Shaping a nanobody against an HPr domain-containing protein from Desulfosarcina

The target is an HPr domain-containing protein from Desulfosarcina, or possibly one domain of it, with this sequence: MEIVQGEHHCPLPNPQPSGIKNDMKPAQTITLRIVNTLGLHARSAAQLAKVAGRAKGGVWIQKNGDRADATSLLDILTLACPQGTEITVSIDDEADLETLERMAELIRSGFGE

The site considered here is a mostly helical surface, bordered by a strand, where charged and nonpolar side chains lie together. The binder is a nanobody whose three binding loops are called CDR1, CDR2 and CDR3. Its starting sequence is: QVQLQESGGGLVQPGGSLRLSCAASGFTFEDGTMSWVRQAPGEGREWVSRIFGILERPYYADSVKGRFTIARDNVKNTLYLLMDSLKSDDTAVYYCARPNPLGFDPLDIDYWGQGTQVTVSS

Predicted structure:
Amino acid sequence: MEIVQGEHHCPLPNPQPSGIKNDMKPAQTITLRIVNTLGLHARSAAQLAKVAGRAKGGVWIQKNGDRADATSLLDILTLACPQGTEITVSIDDEADLETLERMAELIRSGFGE
Amino acid sequence: QVQLQESGGGLVQPGGSLRLSCAASGFTFEDGTMSWVRQAPGEGREWVSRIFGILERPYYADSVKGRFTIARDNVKNTLYLLMDSLKSDDTAVYYCARPNPLGFDPLDIDYWGQGTQVTVSS
């Protein structure tokens, strides 16, 4: 089990004045390679977004420097992740570890394609 | 075809221990989540434990936390349930199960084993 790896204390240029910081590190991340021939296309992206939509907190997919909301089909498709792409999936809330693992299982299995 | 074969059930006294095994074939075992589900006499099925394939992180129902341990051996394609501190309430048929990977209900199961009886009685 990976413990919290994205623990970065990276203050934003314009931090919020309340006591609540939005630079929260991811509770967990998993890096995976897209294995199915069609990659993250309409069907596979929709499956992934459906699983991610059960999460209580934020769920993200990152490719290089680009980050997408994993609950948004459009955001996932905009990343453009063909076969062979390395992506990082992350959750903001530890309560969503099960969601992260289901997403990882879906990706590793190639979306049944 | 997917096959799940449980073994290791039996009669045991309260406070005793048992180890259940489940031999799996017909799918890529290491890729997928595996679970144990039980059904006590006259009751519905109750999810007991789950272990994910990628992180191999175990999860347990509250009724068994601290007493049961789920484990997998990806070389032998075998799922285990190590049961300690058994109580009469643990009496049930125990099923090895392959959950639907897109399912949100822990009882949304693609493949079931035949079941093995565990009886906890003095």

Residues are numbered sequentially along each chain, not by an antibody scheme. Every structure and binding effect described here is computed, not measured. Each step applies one or more swaps to the baseline, the best design so far.

The first step, Y59P in CDR2, is predicted to impair binding. Proline removes an aromatic ring and constrains the backbone, either of which could be costly. Neither this variant nor the starting design can be placed reliably on the target, however, so no contact explains the result. Tyrosine stays.

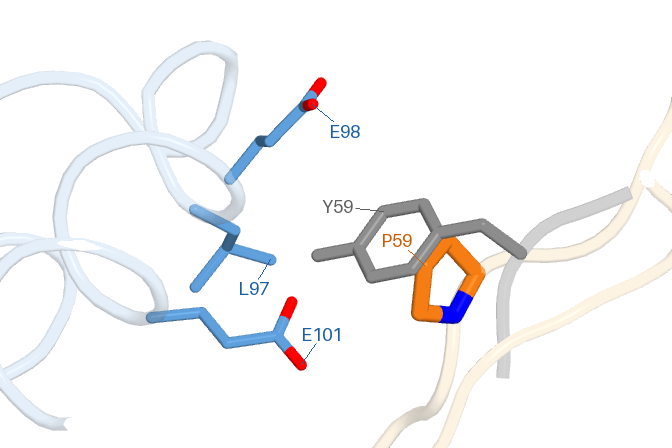
Y59P near target L97, E98 and E101, with the old side chain in gray, the new one in orange and target residues in blue. Each close-up shows one of several predicted models, with close polar atoms joined by dashes; the text counts only contacts that most of the models share.

With R50V, also in CDR2, the nanobody is predicted to bind more weakly. A long, positive side chain gives way to a short, nonpolar one, but the binding geometry is uncertain with either, and the swap is dropped.

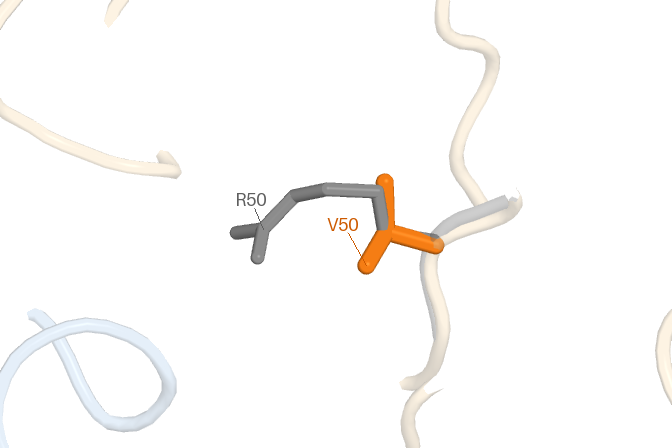
R50V, with the old binder laid onto the new pose and no target residue close enough to draw.

In CDR3, F104L is predicted to leave binding about the same. Leucine keeps the hydrophobic character without the ring. The placement remains unresolved, and the baseline is unchanged.

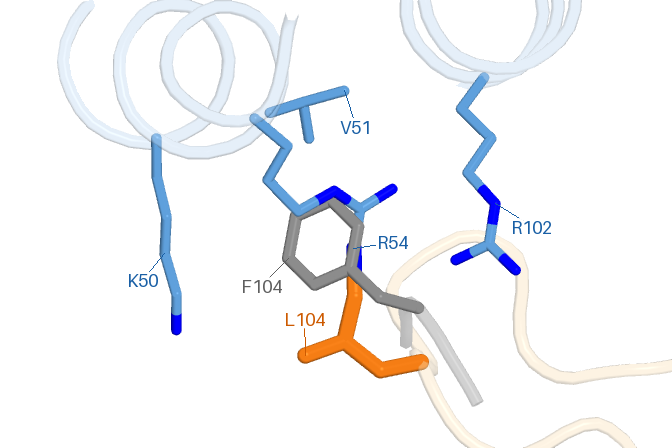
F104L beside target K50, V51, R54 and R102.

The nearby CDR3 swap L102W is predicted to be harmful. Tryptophan may be too bulky here, although without a dependable model of the complex this is only a guess. Leucine is retained.

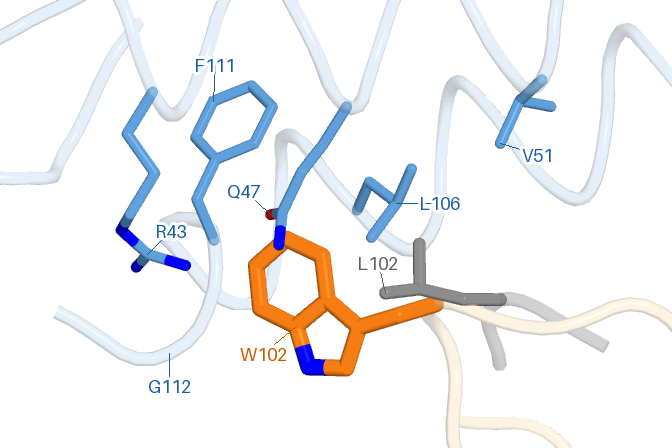
L102W among target residues including Q47, V51, L106 and F111.

G103A, in the same loop, is predicted to be harmless but no improvement. The variant can now be placed on the target, with a backbone hydrogen bond between binder A103 and target R102. That brings no clear advantage, so the swap is not carried forward.

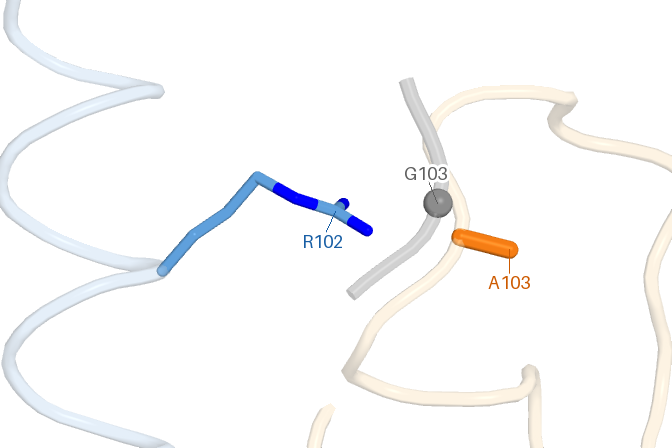
G103A next to target R102.

Predicted binding hardly moves with F104R. This CDR3 swap trades an aromatic ring for a positive charge, yet neither version yields trustworthy contacts. The starting design remains the baseline.

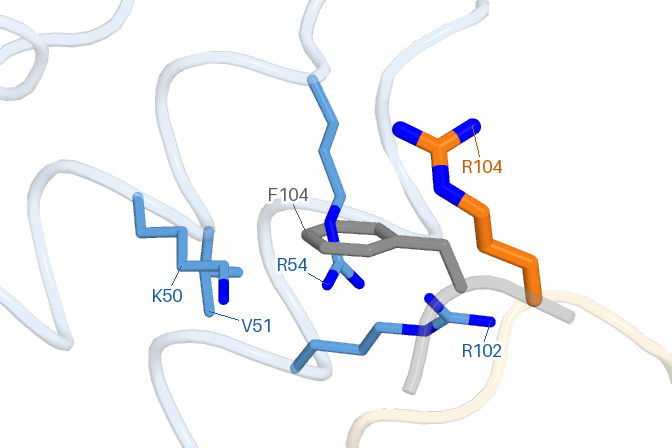
F104R with target K50, V51, R54 and R102.

G53A in CDR2 is predicted to improve binding. Where the placement was uncertain before, binder A53 now rests against target E105 and forms a backbone hydrogen bond with it. The added methyl group plausibly supplies a little packing while limiting the flexibility that glycine allows. This design becomes the baseline.

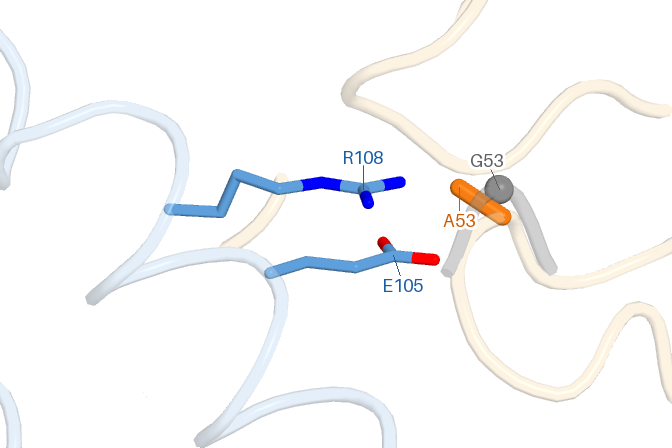
G53A beside target E105 and R108.

One position along, I54Q is predicted to diminish binding greatly. Binder I54 nestles among target I30, A104, E105 and R108, whereas the glutamine variant has no reliable placement. Those target residues offer two nonpolar side chains and the hydrocarbon stems of two charged ones, a setting that probably suits a polar amide poorly. Isoleucine stays.

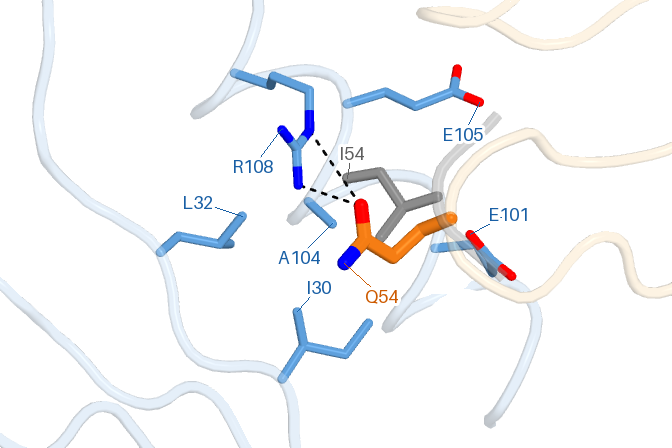
I54Q amid target residues including I30, A104, E105 and R108.

The CDR1 swap G32A is predicted to impair binding. Both glycine and alanine only graze target E105, but binder A53 loses its hydrogen bond and packing with that residue. A side chain at position 32 may therefore disturb the seating of CDR2, and the baseline keeps glycine.

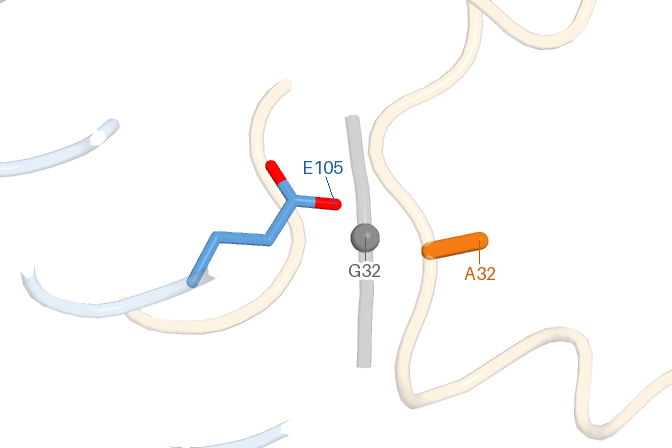
G32A near target E105.

A nanobody carrying L102F in CDR3 is predicted to bind more weakly, and is set aside. Leucine and phenylalanine both lie against target Q47 and L106, so the contacts do not explain the loss. Together with L102W, it suggests that aromatic rings fit this position less well than leucine.

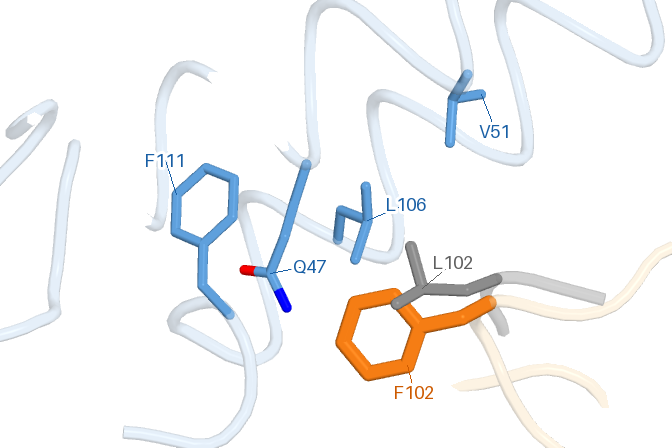
L102F with target Q47, V51, L106 and F111.

E30S in CDR1 is predicted to be neutral. The backbone hydrogen bond to target R108 survives, as is reasonable for a contact that does not need the glutamate side chain. Binder Y59 gains a hydrogen bond to target E101 without evident benefit, and the baseline stands.

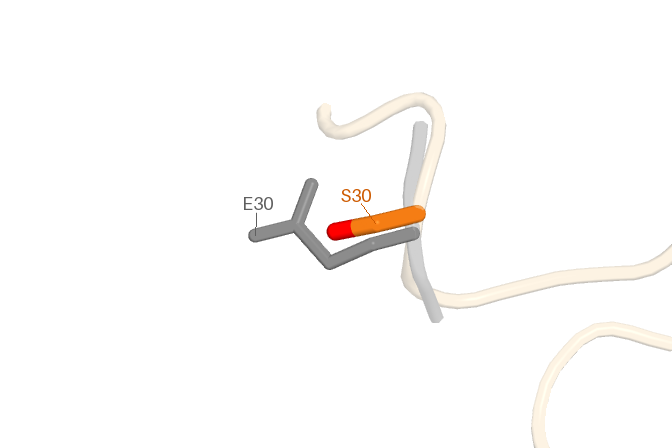
E30S, with no target residue near enough to draw.

Back in CDR2, A53V is predicted to diminish binding. Alanine's packing and hydrogen bond with target E105 give way to an uncertain placement. Since alanine outperforms both glycine and valine, the position seems to have room for a methyl group but not a branched side chain. Alanine is kept.

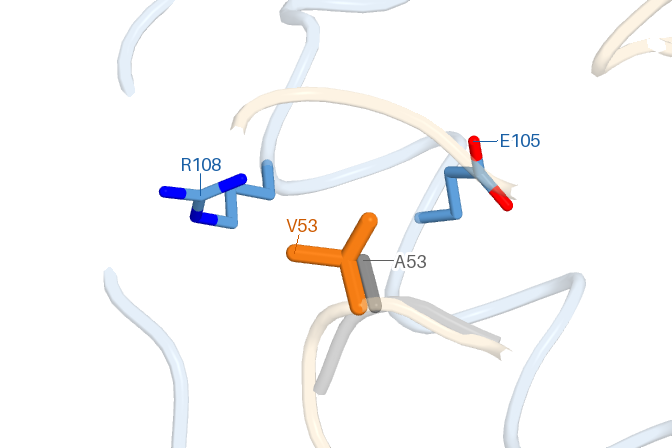
A53V beside target E105 and R108.

The adjacent swap F52Y is predicted to boost binding greatly. The ring still lies against target E98, E101 and R102, and tyrosine adds a hydrogen bond to E98. Elsewhere, binder Y59 comes to rest on target E98, and binder F104 on target K50. The new hydroxyl likely gives the carboxylate a partner at no cost in packing. Y52 joins A53 in the baseline.

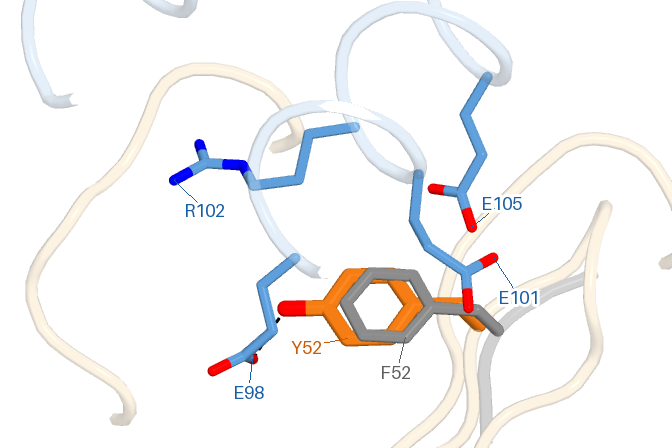
F52Y among target E98, E101, R102 and E105.

I54M in CDR2 is predicted to be very harmful. Methionine still touches target I30, A104 and R108, but not E105. Binder E30 and A53 lose their backbone hydrogen bonds to target R108 and E105, respectively, and binder D31 parts from target S109. New packing of binder P101 against target E105 does not compensate. Hydrophobicity alone thus appears insufficient, and the branched shape of isoleucine, which is retained, probably matters too.

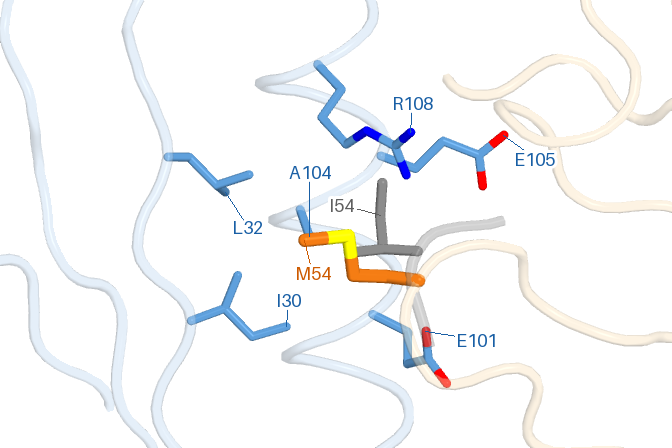
I54M amid target residues including I30, A104, E105 and R108.

With R57S in CDR2 and G103E in CDR3 together, the nanobody is predicted to bind more tightly. Binder R57 leans on target L97 and E101, whereas the smaller serine hydrogen bonds to E101. Binder E103 keeps glycine's backbone hydrogen bond to target R102 and adds a salt bridge with target K50. Either new polar contact could help, but this step cannot separate them. Both swaps enter the baseline.

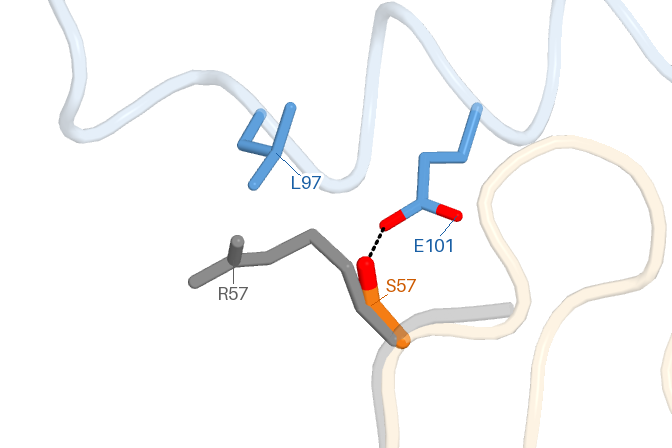
R57S near target L97 and E101.

Pairing G32N in CDR1 with R50H in CDR2 is predicted to impair binding severely. Histidine, shorter than arginine and usually neutral, replaces a salt bridge to target E98 with a hydrogen bond. Asparagine, like glycine, only brushes target E105, but binder A53 loses both contacts with that residue, just as with G32A. Either swap or both could be responsible, and neither is kept.

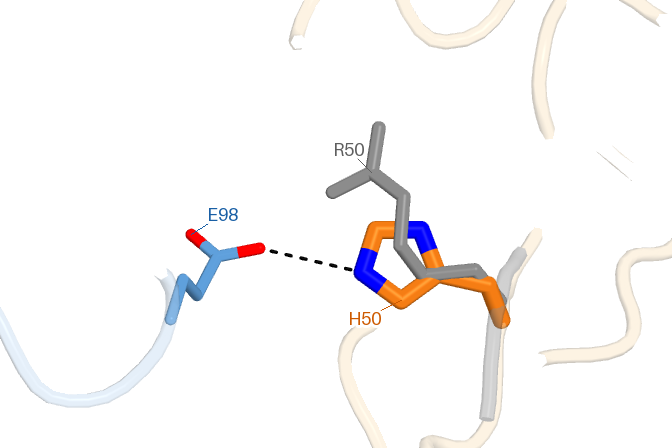
R50H beside target E98.

The best design overall carries F52Y, G53A, R57S and G103E. It is predicted to bind far more tightly than the starting nanobody, and its interface is modelled with confidence. Its sequence is: QVQLQESGGGLVQPGGSLRLSCAASGFTFEDGTMSWVRQAPGEGREWVSRIYAILESPYYADSVKGRFTIARDNVKNTLYLLMDSLKSDDTAVYYCARPNPLEFDPLDIDYWGQGTQVTVSS

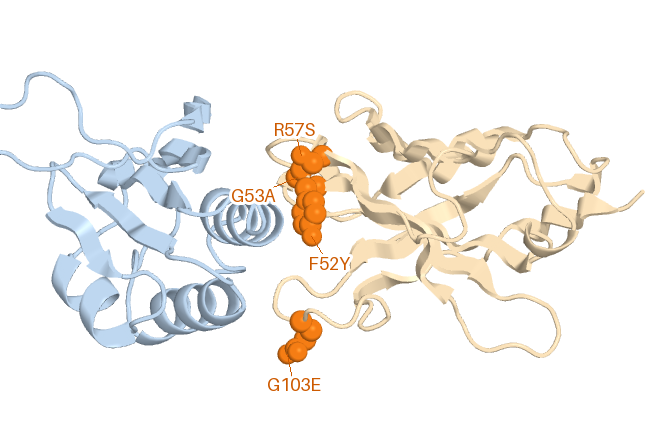
The whole final complex, with the target in pale blue, the binder in pale orange and side chains that differ from the start as orange spheres.

Against this target, the predictions favor an interface centered on CDR2. Binder position 54 calls for isoleucine, fitted to the nonpolar patch at target I30 and A104. Position 53 prefers a small alanine against target E105, and position 52 a tyrosine that both packs along the helix and hydrogen bonds to target E98. Binder R50 offers that same glutamate a positive charge, while binder T33 and S57 supply hydroxyl-bearing partners for target E105 and E101.

In CDR3, the predictions favor leucine at position 102, against target Q47 and L106. An acidic residue at 103 complements target K50, although its benefit is seen only alongside S57. Binder position 30 tolerates serine, and 104 also appears permissive, though it is tested only while the placement is uncertain. The changes to avoid in the binder are glutamine or methionine at 54, branching at 53, aromatic rings at 102, proline at 59 and, probably, removing the charge at 50 or adding a side chain at 32.